Changing a minibinder against a Clp R domain, one side chain at a time

The target, a Clp R domain-containing protein from the Cyanobacteriota/Melainabacteria group: MFERIRSLIELKAGIFDCFTTESLEVIAIAESEARSLRHCFIGTEHILLGLIAEREGMAGQVLTAHGVELGKARLEVARLRGASKARIPTELPFTPSAKRLLEEALKQSKSSGLSYVCTEHLLLALITPERGASVKVLRDLGISLDNLTADLKTGS

The starting binder, 86 residues long: SNSEDAALEILFESMSPADQRELRSLMRQLERVENRGDDPETAYKLSKIEDAIFKLVKKNIAKYLARSKDEEINDILGRLLKKLNQ

Predicted complex (target, then binder):
């Protein structure tokens, strides 16, 4: 119980203190993409759009090298869920899978001996489960998760 | 960390039986909801359960700090409270 309460507090305020500028931009873009699609939440699919659009970090460079295009990815994300007709809230909640992605990214950074969560940690955390909305988008775009993982681990 | 987990356990043991039952109930609700999937209703419901947990934890940290002389525990809980107020 108490370990879970601590992790919830960390997700609320502490985890983003560990994010690089590029990783914070990924999250900001993910929220902006969700709003543009009129989605009332931030899912792993929106974090993926943020990773594609943020080009200074390693994740964006690797994704571009593998032929991932933001426009095509955005269309695939829109296909997963249509626009909400409801009022879009001021703050968008993260889905359960998006929260697990953020927690796993912190774990990936710590396992590498780093004090900061870089964009490659977010991308590794996104693709490691090999299922979910973000993985479906990548596979529908014809992207090899094994090849992405290999490039992320050898390039780090 | 182990020290933050221990401080939260000490906090919990200092809470009223009613607040202890409420926190346990909220943590069970959290576990059930976070395992449902990623639809928007689930994301919204999860956020509301978390807000209720944070409100309850903040209230009880404030009560604990008002009466406690344990500087080590107070330092840890004070840092957690600062995060909760962000």
């Amino acid at each position: 119980m108490f370990e879970r309460i601590r992790s919830l507090i960390e997700l609320k305020a502490g985890i983003f203190d560990c994010f690089t500028t590029e990783s914070l931009e990924v999250i900001a873009i993910a929220e902006s993409e969700a709003r543009s699609l009129r989605h009332c939440f931030i899912g792993t699919e929106h974090i993926l759009l943020g990773l594609i659009a943020e080009r200074e970090g390693m994740a964006g460079q690797v994704l571009t090298a593998h032929g991932v295009e933001l426009g095509k990815a955005r269309l695939e994300v829109a296909r997963l869920r249509g626009a909400s007709k409801a009022r879009i809230p001021t703050e968008l909640p993260f889905t359960p899978s998006a929260k697990r992605l953020l927690e796993e990214a912190l774990k990936q950074s710590k396992s590498s001996g780093l004090s900061y969560v870089c964009t490659e940690h977010l991308l590794l955390a996104l693709i490691t489960p090999e299922r979910g909305a973000s993985v479906k988008v990548l596979r529908d775009l014809g992207i090899s998760l094994d090849n992405l993982t290999a490039d992320l681990k050898t390039g780090s | 960390s182990n020290s933050e987990d221990a401080a939260l356990e000490i906090l919990f043991e200092s809470m009223s039986p009613a607040d202890q039952r409420e926190l346990r109930s909220l943590m069970r609700q959290l576990e059930r909801v976070e395992n449902r999937g990623d639809d928007p209703e689930t994301a919204y419901k999860l956020s509301k359960i978390e807000d209720a947990i944070f409100k309850l934890v903040k209230k009880n940290i404030a009560k604990y700090l008002a009466r406690s002389k344990d500087e080590e525990i107070n330092d840890i809980l004070g840092r957690l409270l600062k995060k909760l107020n962000q």

The site has two parts. The target's first helix presents hydrophobic F2, I5, L8 and I9 among charged residues such as R4, R6 and E10, and faces side chains from all four binder helices. Nearby, the target's stretch from P93 to R100 meets the binder's third helix and the loop before it. All structures and effects on binding described here come from computer prediction, with no laboratory measurement. Each variant is compared with the reference, the best design so far, which is initially the starting binder.

The first variant carries N2H, in the binder's first helix, where the asparagine has no lasting contact with the target. Predicted binding is essentially unchanged. The histidine finds no partner either, which probably explains the indifference.

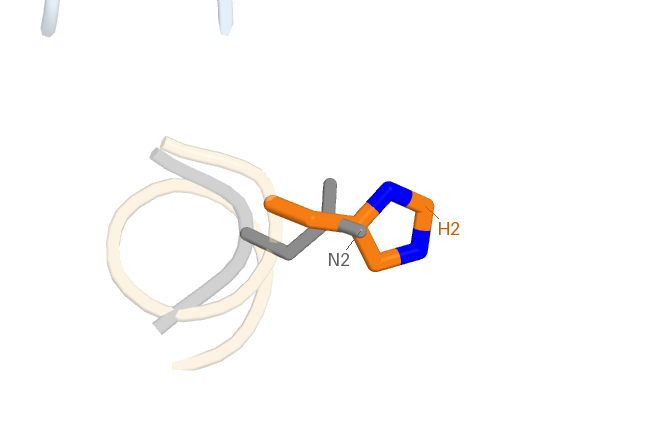
N2H, with no target residue near enough to draw; close-ups show the old side chain in gray, the new one in orange and target residues in blue. In every panel, a dashed line is a polar contact in that particular model; only those that persist from model to model count as bonds in the text.

L46I changes a leucine in the third helix that rests against the target's P96 and K99. The variant comes out behind in the prediction. Isoleucine still touches P96 but loses K99. The two side chains are equally large, but isoleucine branches closer to the backbone, so shape seems to matter here as well as hydrophobicity.

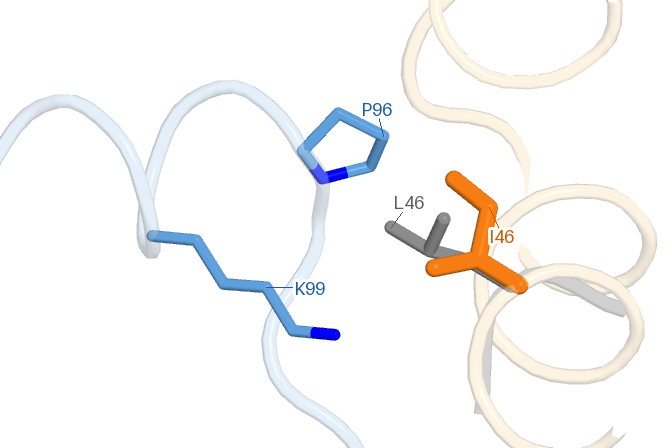
L46I with the target's P96 and K99.

One turn along, the binder's E50 lies against the target's L8 and forms a salt bridge with its K99. The mutation E50R is predicted to impair binding. Arginine keeps the L8 contact but brings a positive charge close to K99, likely replacing attraction with repulsion. The binder's A43 and Q86 also lose contacts with the target's P93 and A13, respectively.

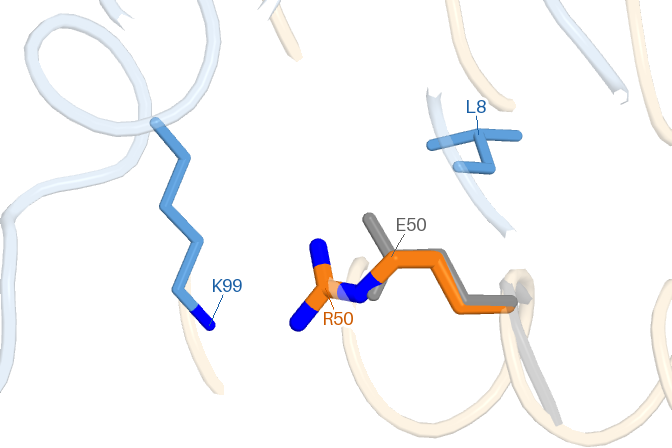
E50R with the target's L8 and K99, the old binder overlaid on the new pose.

L80E puts a charge in the fourth helix, in place of a leucine that touches the target's I9. The prediction hardly moves. Glutamate only grazes I9, suggesting that this hydrophobic contact contributes little by itself.

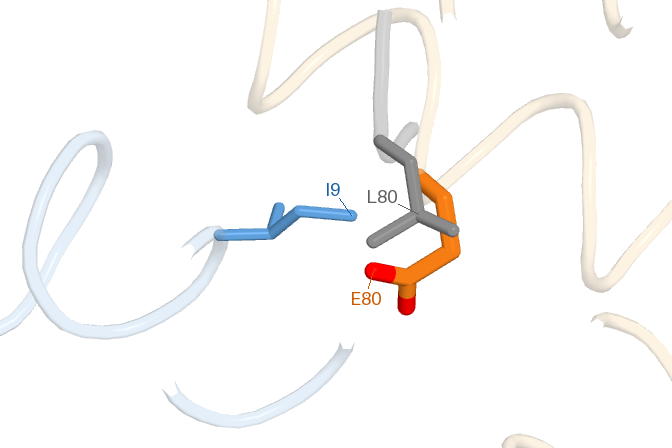
L80E with the target's I9.

In the third helix, I53 just brushes the target's L8. The mutation I53T brings neither a predicted gain nor a loss. The smaller, more polar threonine makes no steady contact, but there was apparently little to give up.

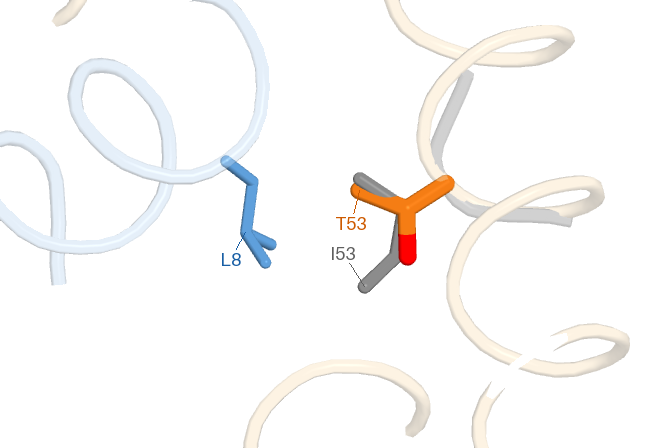
I53T with the target's L8.

I53M replaces the same lightly touching isoleucine with a longer, flexible side chain. It too comes out level in the prediction. Methionine reaches the target's I5 and L8, so neither less contact nor more seems to count for much at this position.

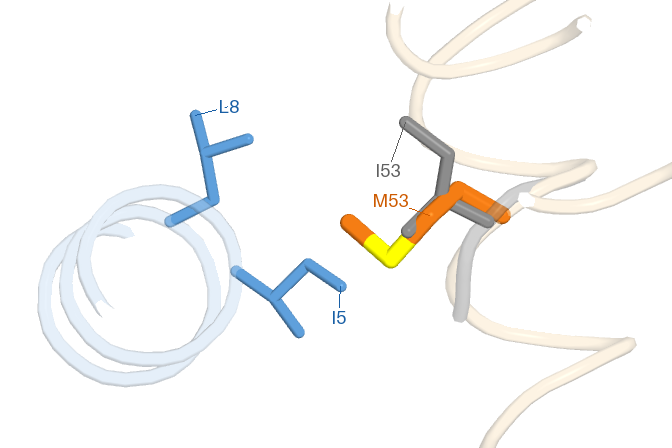
I53M with the target's I5 and L8.

At the binder's N terminus, S1Q replaces a serine in glancing contact with the target's R6. No real effect on binding is expected. Glutamine settles against nothing, consistent with a chain end at the margin of the site.

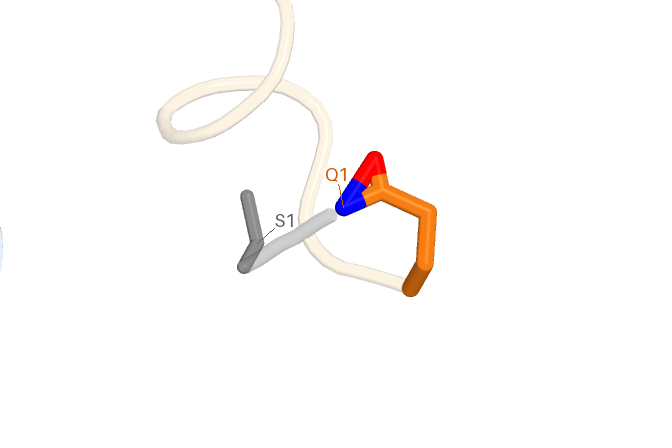
S1Q, the old binder overlaid on the new pose, with no target residue near enough to draw.

E50L returns to the glutamate that touches the target's L8 and pairs with its K99. This mutation is expected to hurt. Leucine lies against both residues but cannot form a salt bridge. Since a neutral and a positive replacement both fall behind, the negative charge is probably what makes glutamate useful here.

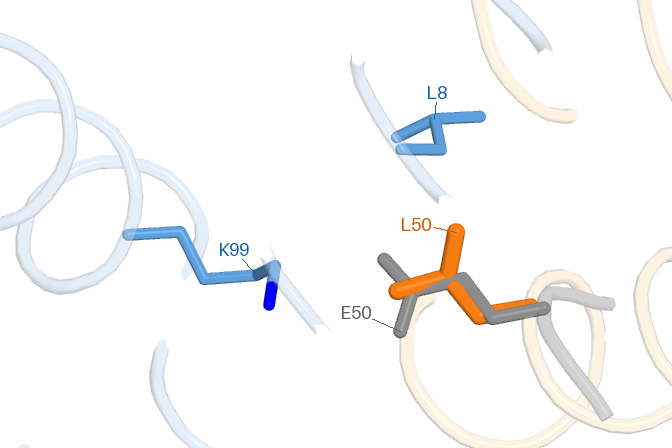
E50L with the target's L8 and K99.

The binder's E9, in the first helix, leans on the target's F2. With E9I, predicted binding stays about the same. Isoleucine also contacts F2 and might seem the better partner for an aromatic ring, but the glutamate's methylene groups may already serve well enough.

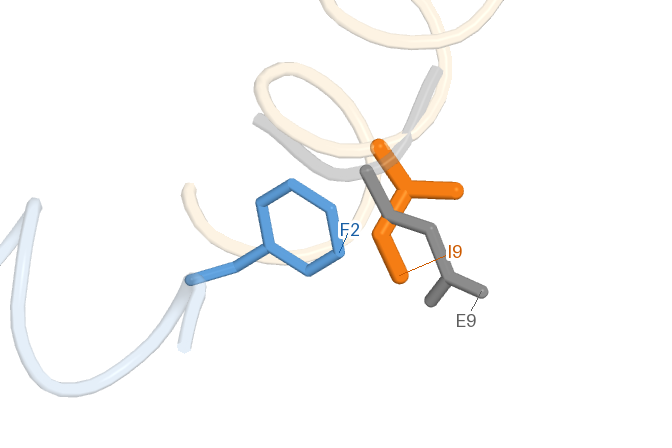
E9I with the target's F2.

F54S removes a ring from the third helix that covers the target's L8, I9 and K12. The variant roughly ties with the reference in the prediction. Serine retains only K12, and the binder's L30 shifts from the target's L8 to its R4. The contacts do not explain why losing so much hydrophobic surface costs so little.

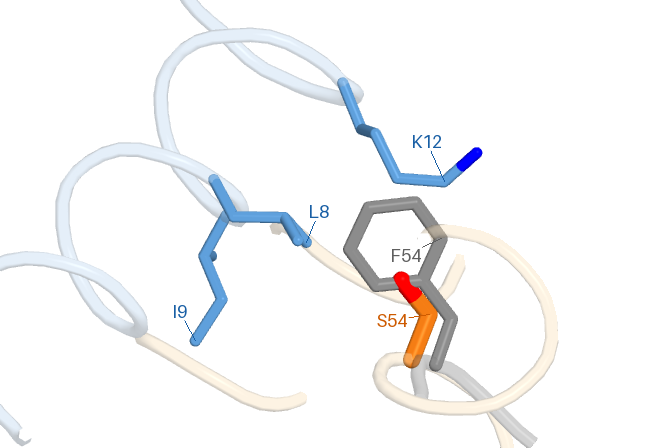
F54S with the target's L8, I9 and K12.

D5W replaces a first-helix aspartate that touches the target's E3 and forms a salt bridge with its R6. The predicted effect is negligible. Tryptophan lies against the target's F2 and E3, while the binder's E4 takes over the salt bridge to R6, which may offset the loss.

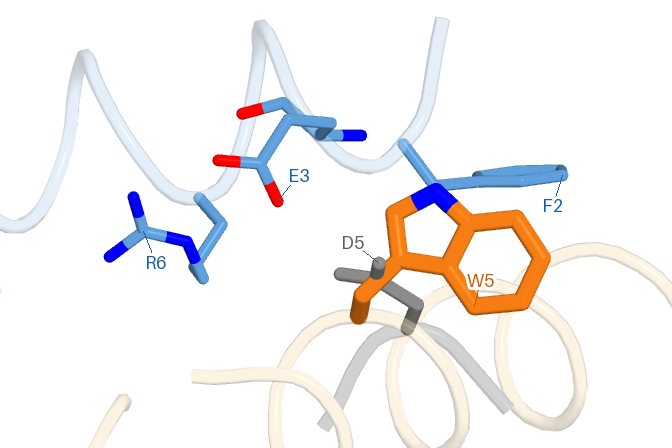
D5W with the target's F2, E3 and R6.

E4R reverses the charge of that neighboring glutamate, which in the reference rests against the target's R6. Binding is predicted to be much as before. The arginine holds no steady contact, while the binder's L8 trades the target's I5 and R6 for I9, and its K83 gains a salt bridge to the target's D17. These shifts may balance out.

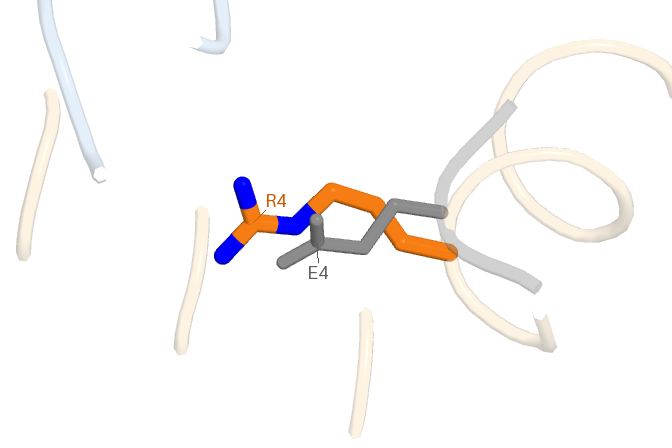
E4R, the old binder overlaid on the new pose, with no target residue near enough to draw.

Back in the third helix, S47N changes a serine that only skims the target's P93. The mutation is predicted to improve binding. Asparagine forms a hydrogen bond with the target's K99, whose amino group is a natural donor to an amide oxygen. The extra reach probably lets it join the binder's L46 and E50 in holding this lysine. The S47N variant becomes the reference.

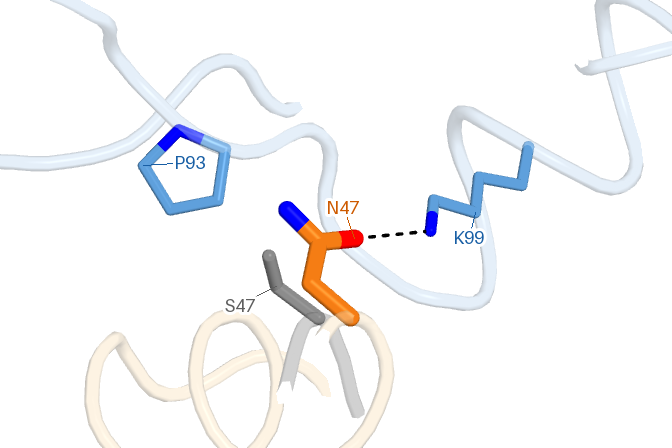
S47N with the target's P93 and K99.

L84F enlarges a fourth-helix leucine that contacts the target's I9. The prediction shows no clear difference, and the reference stands. Phenylalanine touches I9 while the binder's L80 loses it, so the ring may merely redistribute the packing.

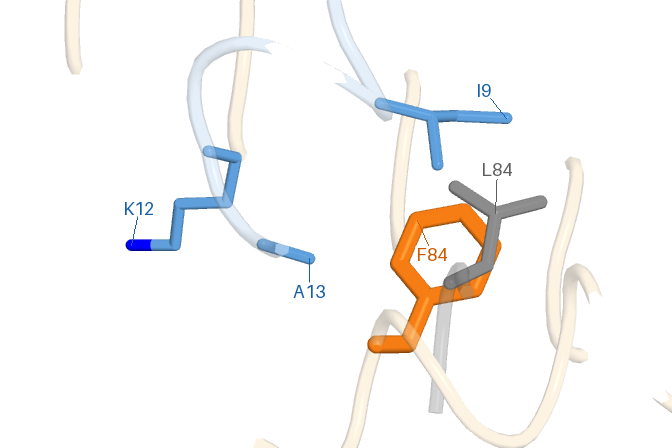
L84F with the target's I9, K12 and A13.

Early in the third helix, T42 sits against the target's P96. The mutation T42A comes out ahead in the prediction. Alanine keeps that contact, and the changes appear in the preceding binder loop. There G37 now hydrogen-bonds through its backbone to the target's S97, including a backbone-to-backbone bond. The binder's D38 gives up its contact with T95 and part of its hold on S97, but bonds to the backbone of the target's A133. A smaller side chain plausibly lets the loop seat better. The new reference carries both S47N and T42A.

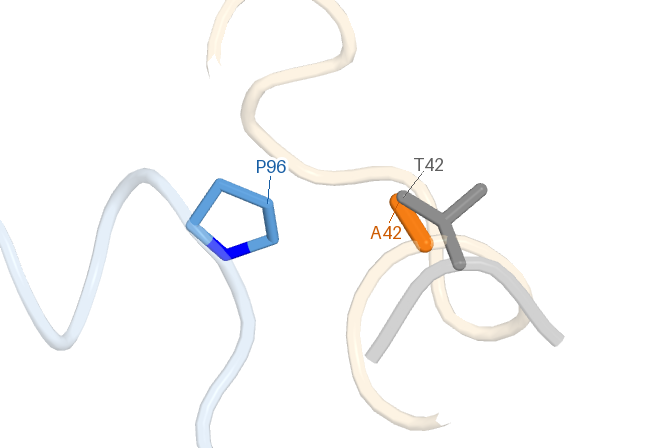
T42A with the target's P96.

E4R is now made in this background, where the glutamate touches the target's R6 and lies near the like charge of its E10. The result is a large predicted loss. Arginine keeps the R6 contact and forms a salt bridge with E10, which looks favorable locally. In the distant binder loop, however, G37 loses its bonds to the target's S97, and D38 leaves A133 to return toward T95. That may account for part of the loss, though the contacts do not show how the effect travels so far. A mutation that is neutral in one background need not be so in another.

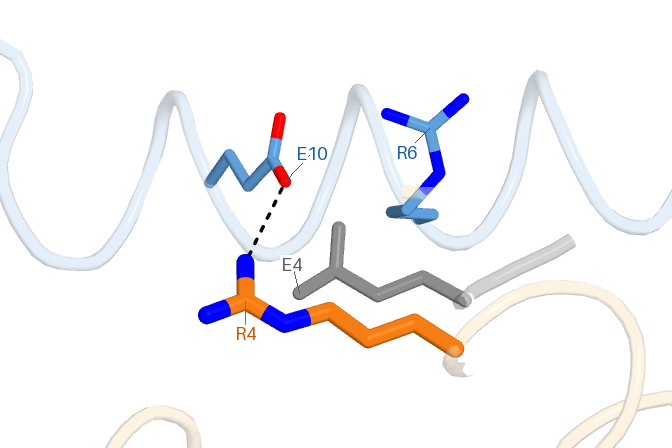
E4R with the target's R6 and E10.

The best design overall carries T42A and S47N. It comes out far ahead of the starting binder in the prediction, and its interface is modelled with confidence.

Its sequence: SNSEDAALEILFESMSPADQRELRSLMRQLERVENRGDDPEAAYKLNKIEDAIFKLVKKNIAKYLARSKDEEINDILGRLLKKLNQ

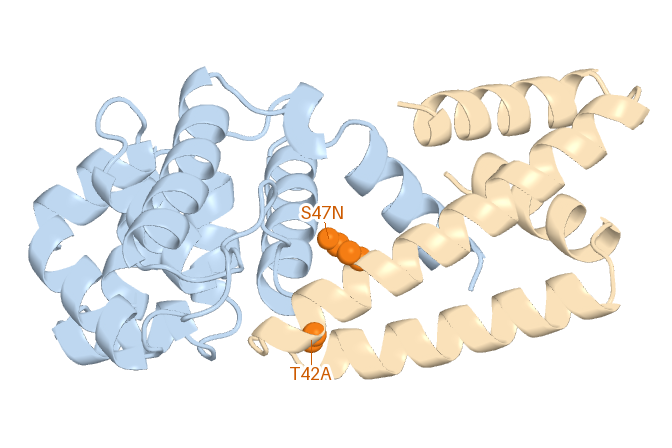
The final complex, with the target in pale blue, the binder in pale orange and the side chains that differ from the start as orange spheres.

The predictions favor a binder that fits closely around the target's P96, S97 and K99. The lysine is best served by glutamate at binder position 50, asparagine at 47 and leucine at 46. A small alanine at 42 is preferred beside P96, with the binder's G37 and D38 hydrogen-bonding to the target's S97 and A133.

Along the target's first helix, the binder's L8, F12, L23, M27 and L30 supply hydrophobic cover, and its E34 pairs with the target's R4, although no variant tests these positions. The substitutions tried at binder positions 1, 2, 5, 9, 53, 54, 80 and 84 make little predicted difference, even when they add hydrophobic contact. The changes to avoid, by these predictions, are isoleucine at 46, loss of the negative charge at 50 and, once T42A and S47N are in place, arginine at 4.